Client: The target is a lipase domain-containing protein, possibly just one domain of it.

Target sequence: MKRWDDNRNDEKRFTQKLDSLKYNFGNCPVYFEEPCSPYATKFILSTGKGDNVSYHDLDPLQPIIPKDYNVFLPLKIVVHGYGGLNVDSATTNVTKAYQDVGYNVIIVDWEPLASLPCYVTAYLNTWHVGQCLGILSVNLLSYGITPSLTHVIGFSLGAHVAGFAGANIKNAVGFPFMRITGNSFLIR

Starting minibinder: EVKVFTAEDAENTTVEVADDSEKTPDVTEDGDVTTVVVYYKDKDGNDKTVTFIFEPGKPVIIIEQ

Predicted complex (target, then binder):
Amino acid sequence: MKRWDDNRNDEKRFTQKLDSLKYNFGNCPVYFEEPCSPYATKFILSTGKGDNVSYHDLDPLQPIIPKDYNVFLPLKIVVHGYGGLNVDSATTNVTKAYQDVGYNVIIVDWEPLASLPCYVTAYLNTWHVGQCLGILSVNLLSYGITPSLTHVIGFSLGAHVAGFAGANIKNAVGFPFMRITGNSFLIR
Amino acid sequence: EVKVFTAEDAENTTVEVADDSEKTPDVTEDGDVTTVVVYYKDKDGNDKTVTFIFEPGKPVIIIEQ
Repeated sequence: MKRWDDNRNDEKRFTQKLDSLKYNFGNCPVYFEEPCSPYATKFILSTGKGDNVSYHDLDPLQPIIPKDYNVFLPLKIVVHGYGGLNVDSATTNVTKAYQDVGYNVIIVDWEPLASLPCYVTAYLNTWHVGQCLGILSVNLLSYGITPSLTHVIGFSLGAHVAGFAGANIKNAVGFPFMRITGNSFLIR
Repeated sequence: EVKVFTAEDAENTTVEVADDSEKTPDVTEDGDVTTVVVYYKDKDGNDKTVTFIFEPGKPVIIIEQ
């Protein structure tokens, strides 16, 4: 019997991952034990330029980098803050600006762990997301994409993600990211 | 008491998270170690704290007081 013919088992697996995200203080999930869950944190790589960008979902444990990745430019990693990508326009505007130049951009979408009204647990979850970004960054080394050519930009709580990822990558490989930018002007 | 917070502990713990005008976490950093103190009220209304210690490459340490 094929597993994919059993849709109810696939939904149960998603429910278990969502229940793991609900390590909650009340109704607010806290996620500490698994470094990277594709249901809690998504890493979306854009390649190309301007209106001709392509988007690629990256598995942080086994990333697959597309052939049109521009090896001559630094990697930009953009991390949204509390409430997700759609709470303010700054994350989207910065991403678009980098895409217009032709930078490779990784968008870190951690909205399930950063949702209103769960500010305290979102703060705690920045550790988990930071570790997951660090793991992705280590695995990118197999493609020659190094921390010394990587710039991480965090908005609001995303700045804490960036800082934790910076500490993680430095601990793992001995080198910091090229640059970490924290934008505290972004509201929750 | 020091314990490692597990997924099972999270599912069995009920905490009202203050996400409006209540105390925000106290955060301190010492090198690569970050300590976060969370203030909450238990279901009986008692003031409680829980401390999280984050260090790269190590499990999260959780201290209840």

Consultant: All structures and outcomes here are computed predictions, not measurements.

Client: The first trial makes two replacements in the binder, T13→Y in strand 2 and T34→M in strand 4. The starting design has no reliable pose, so neither threonine has known contacts. Is this bad news for binding?

Consultant: Yes, the prediction is bad news. Both side chains grow, but the binder still finds no settled position. The start remains the reference, the best design so far.

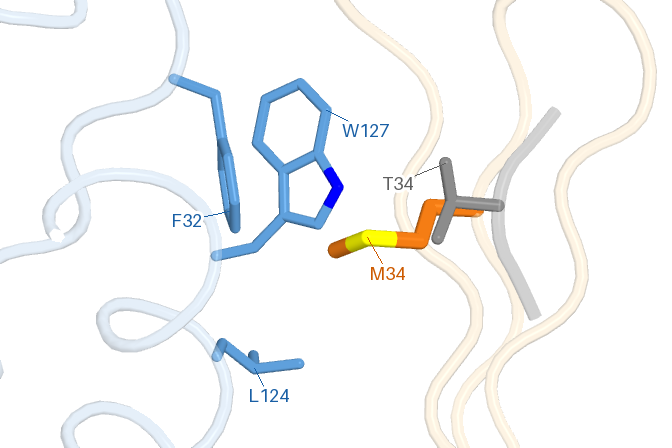
T34→M with target F32, L124 and W127, the old binder laid onto the new pose; in close-ups, old side chains are gray, new ones orange and target residues blue. These views use one predicted model apiece and draw its polar contacts as dashes; a bond that most other predictions lack is treated as absent in the text.

Client: How does V15→M in strand 2, with F54→N in strand 5, rank against the reference? Neither old residue has an established partner.

Consultant: Below it in predicted binding, again without a dependable pose. Losing an aromatic ring may cost hydrophobic surface, but the two effects cannot be separated.

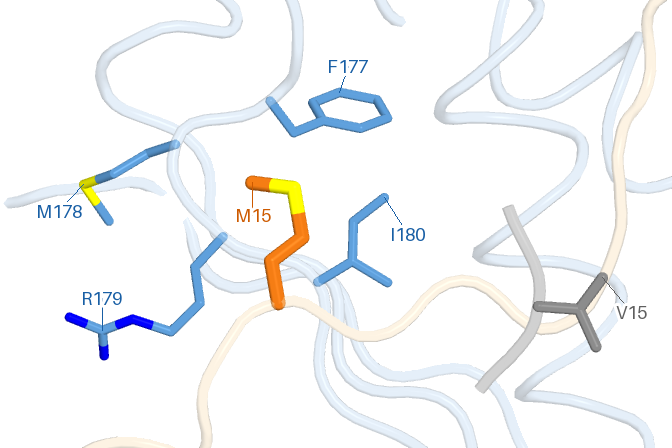
V15→M with target F177, M178, R179 and I180.

Client: Compare the reference with a variant combining F54→T and the loop replacement V60→M, both at positions without known contacts. Which binds more tightly?

Consultant: The reference is expected to. The variant's placement stays uncertain, so no contacts explain the drop.

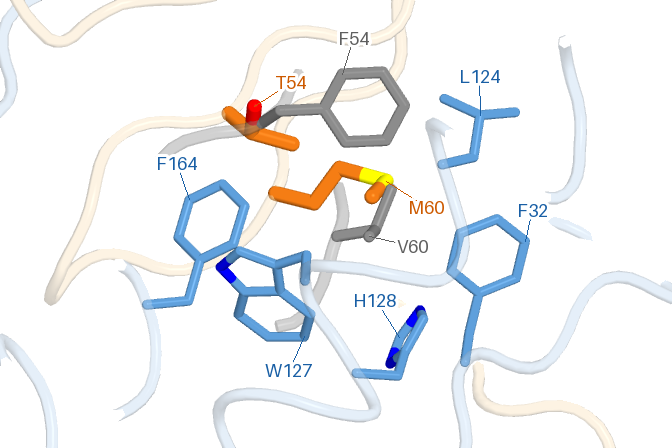
F54→T and V60→M with target F32, L124, W127 and F164.

Client: What is the impact of F52→Y with F54→N, at two strand 5 phenylalanines whose partners are unknown?

Consultant: Most likely negative, by the prediction. No trustworthy pose emerges. Both replacements make the same face of the strand more polar, which might weaken a hydrophobic patch.

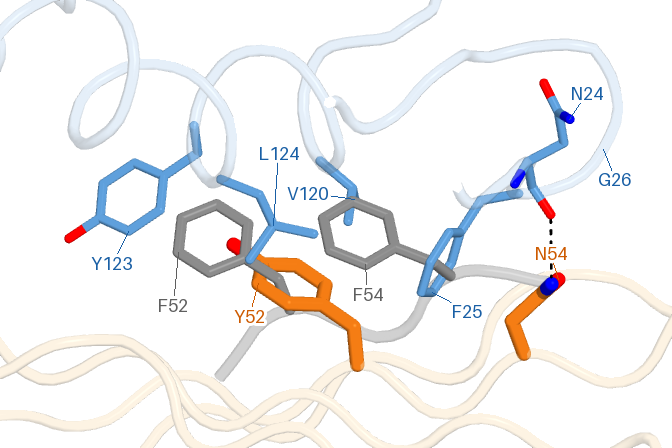
F52→Y and F54→N with target F25, V120, Y123 and L124.

Client: Does V60→F alone, at that unplaced loop valine, reduce affinity?

Consultant: Yes, predicted affinity decreases. The pose is still unresolved, though extra bulk here seems unhelpful.

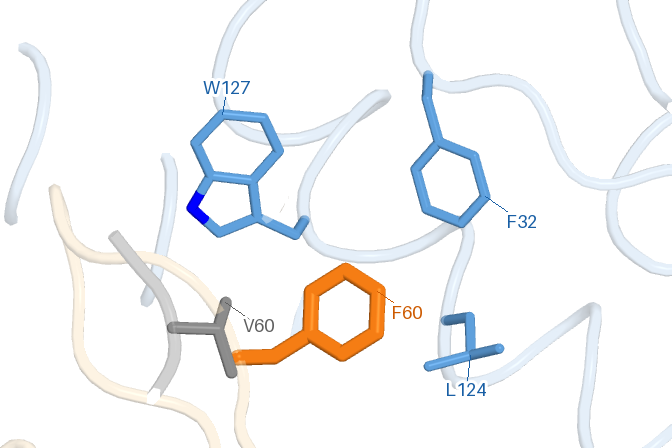
V60→F with target F32, L124 and W127.

Client: Binder D19 lies in a loop, with no assigned contacts. Is D19→S bad news?

Consultant: Neither good nor bad, as modelled. Removing this negative charge leaves the binder unplaced, and the replacement is not kept.

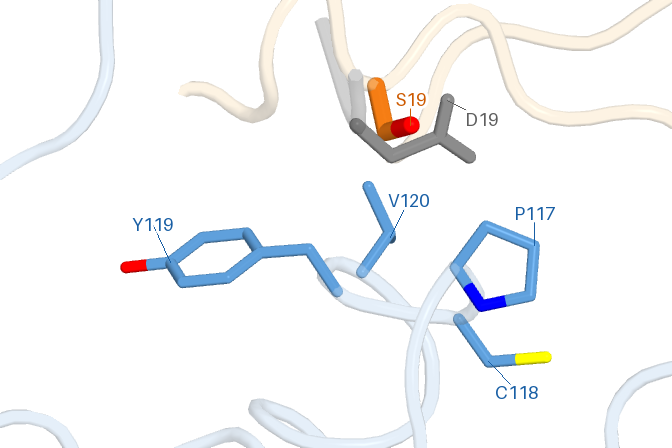
D19→S with target P117, C118, Y119 and V120.

Client: Where does A10→L rank? That loop alanine has no known partner either.

Consultant: About level with the reference in predicted binding. The larger hydrophobic side chain brings no convincing pose, so alanine stays.

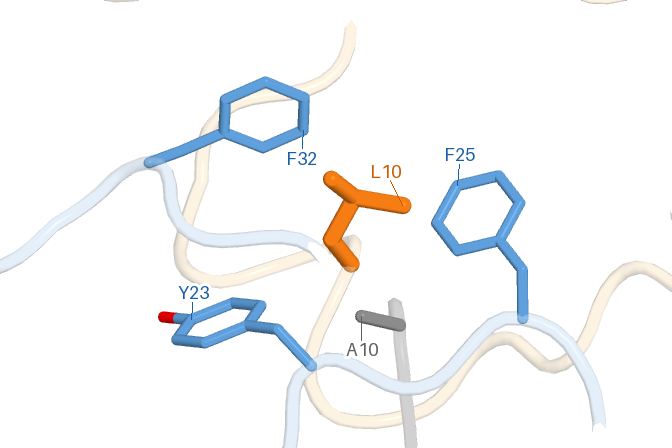
A10→L with target Y23, F25 and F32.

Client: This trial pairs T34→L in strand 4 with P56→K in a loop, neither with defined contacts beforehand. Which binds more tightly, variant or reference?

Consultant: The reference, according to the prediction. Losing proline could loosen the loop, but with two replacements and no firm pose, that is a guess.

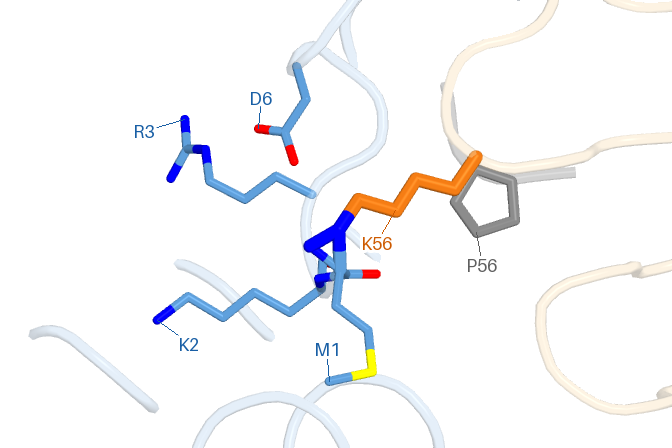
P56→K with target M1, K2, R3 and D6.

Client: How would you describe the impact of A7→L, at another loop alanine without known contacts?

Consultant: Probably negligible for predicted binding. The leucine makes no consistent contact with the target, and we keep the starting design.

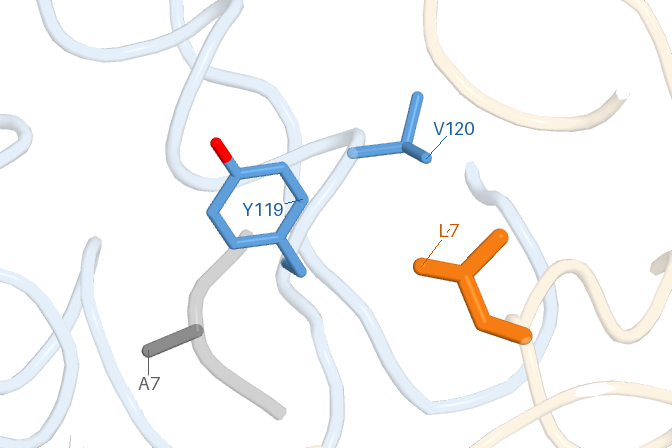
A7→L with target Y119 and V120.

Client: Does F5→M, at a strand 1 residue with no established partner, reduce affinity?

Consultant: No, computed affinity seems steady. Exchanging the ring for a flexible hydrophobic chain leaves the pose uncertain and the reference unchanged.

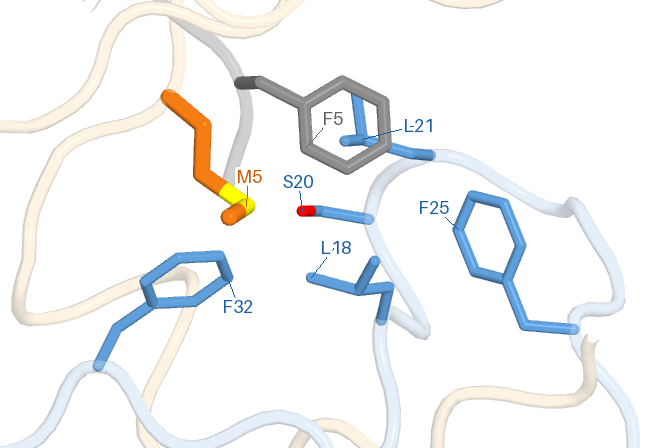
F5→M with target L18, L21, F25 and F32.

Client: Next come D20→V in a loop and V50→A in strand 5, neither with a known contact beforehand. Is that bad news?

Consultant: No, it is very good news in the prediction, and this variant becomes the reference. The binder now has a defined pose, with its V20 grazing target V120 and its A50 resting against target F25. Shedding a charge near a hydrophobic surface may help, and the smaller alanine may let F25 come closer. Neither replacement can take the credit alone.

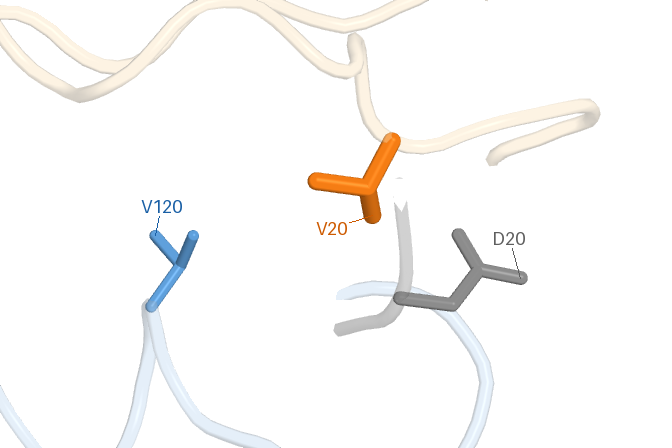
D20→V with target V120.

Client: In this reference, binder loop residue D32 brushes target A167, while binder F54 lies against target L124, W127 and F164. How does D32→E with F54→L rank?

Consultant: Far below the reference in predicted binding, and the defined pose is lost. Leucine is hydrophobic but may not cover that helical patch as a broad ring does. Every variant replacing F54 has fared worse, although each carries a second replacement, so glutamate could contribute here.

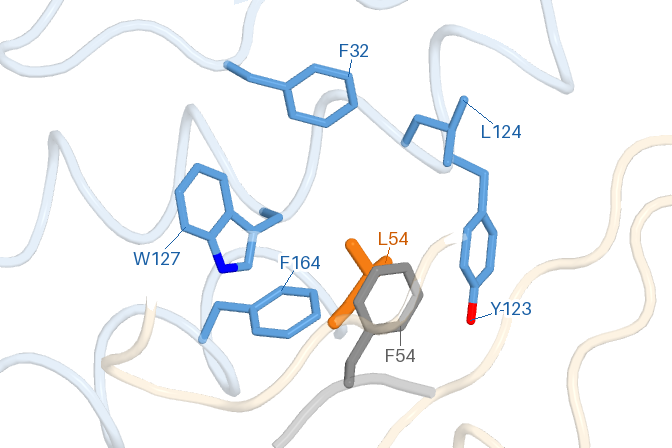
F54→L with target F32, Y123, L124, W127 and F164.

Client: Binder E29 in strand 3 lightly touches target R188, and binder I62 in strand 6 sits against target Y23 and F32. Which binds more tightly, the reference or E29→F with I62→R?

Consultant: The reference, by a wide predicted margin. The variant has no reliable placement. Arginine puts a charge where isoleucine meets two aromatic rings, a plausible cost, but losing the acid near R188 may also matter.

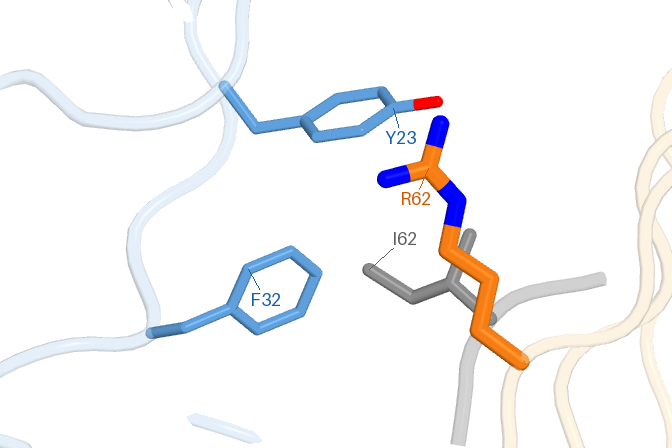
I62→R with target Y23 and F32, the variant laid onto the earlier pose.

Client: Binder K23, in a loop, makes no lasting target contact. What is the impact of K23→M?

Consultant: Strongly positive in the prediction, and we carry it forward. Binder M23 nestles against target F25 and V120. Methionine offers similar reach to lysine without the charge, which probably suits these nonpolar partners. Elsewhere, binder V20 gains packing against target C28, and binder T13 gains a hydrogen bond involving backbone with target N24.

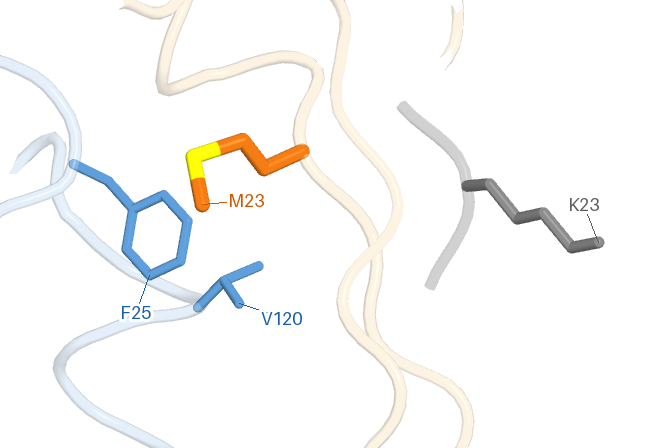
K23→M with target F25 and V120.

Client: Now A7→D with V60→T. Both binder loop residues contact target F32, and V60 also contacts target W127. Does this reduce affinity?

Consultant: No, predicted affinity increases, making this the reference. Binder D7 still meets F32, while T60 only skims W127. Binder A10 gains contact with F32, but I62 loses target Y23, and T13 loses the bond it just gained to target N24. These mixed changes do not clearly explain the improvement or assign it to either replacement.

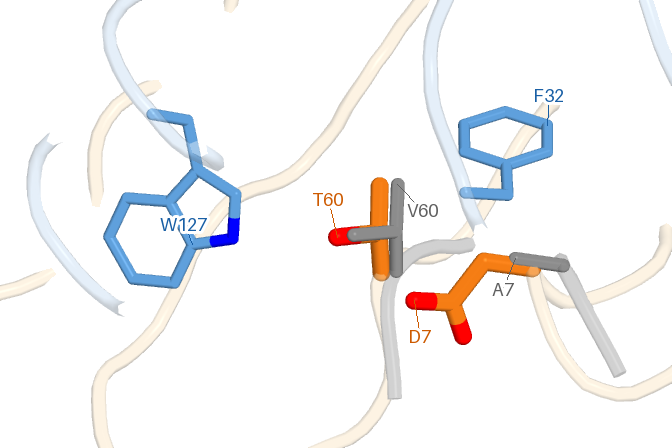
A7→D and V60→T with target F32 and W127.

Client: Binder T13 still has backbone-to-backbone hydrogen bonds with target K22 and N24, and leans on target Y23. Is T13→L bad news?

Consultant: Yes, binding is predicted to weaken, so threonine stays. Leucine keeps those contacts and even adds a hydrogen bond to N24, so the contacts do not account for the loss. Threonine's branching near the backbone favors a strand shape, which may support the pairing better.

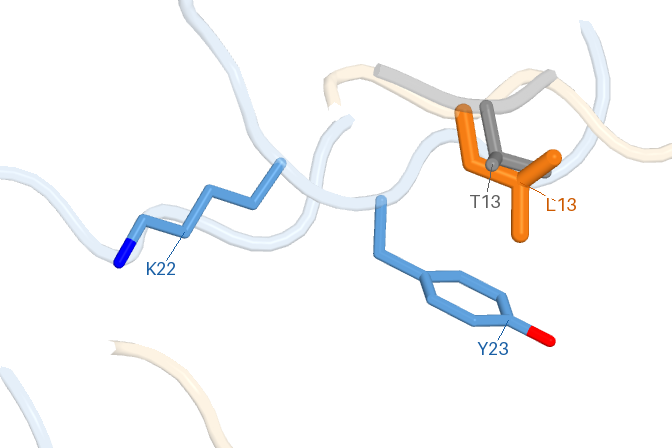
T13→L with target K22 and Y23.

Client: Which design is best overall?

Consultant: The one carrying A7→D, D20→V, K23→M, V50→A and V60→T. Its interface is confidently modelled, and its predicted binding is far better than the start's.

Final sequence: EVKVFTDEDAENTTVEVADVSEMTPDVTEDGDVTTVVVYYKDKDGNDKTATFIFEPGKPTIIIEQ

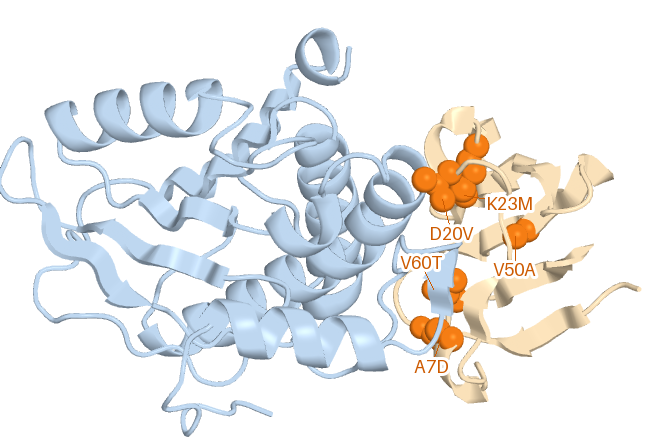
The whole final complex, with the target pale blue, the binder pale orange and side chains that differ from the start as orange spheres.

Client: What does this target want from a binder?

Consultant: The predictions favor strand pairing beside a broad hydrophobic surface. Binder T13 and V15, both strand-friendly residues, form backbone hydrogen bonds along target K22, N24 and G26. Target F25 gathers binder V15, V17, M23, Y40, A50 and F52. Around it, the favored choices are an uncharged, flexible chain at binder position 23 and, as a pair, valine at 20 and small alanine at 50.

On the target's helices, V120, Y123 and L124 meet nonpolar binder residues, including P25, V27, V36 and V38. Binder F52 bridges target Y23, F25, F32 and L124, while binder F54 covers L124 and W127, so aromatic rings look worth keeping at both. Binder P56 reaches target W127, A167 and N171, and binder I62 meets target F32. Polar residues have a place too: binder E64 hydrogen-bonds to target Y23, and D7 with T60 is favored as a pair.

The predictions argue against lysine at binder position 23, leucine at 13 and, on the starting design, phenylalanine at 60. More tentatively, since the evidence comes from paired replacements, they favor avoiding a charge at 62 or the loss of the ring at 54.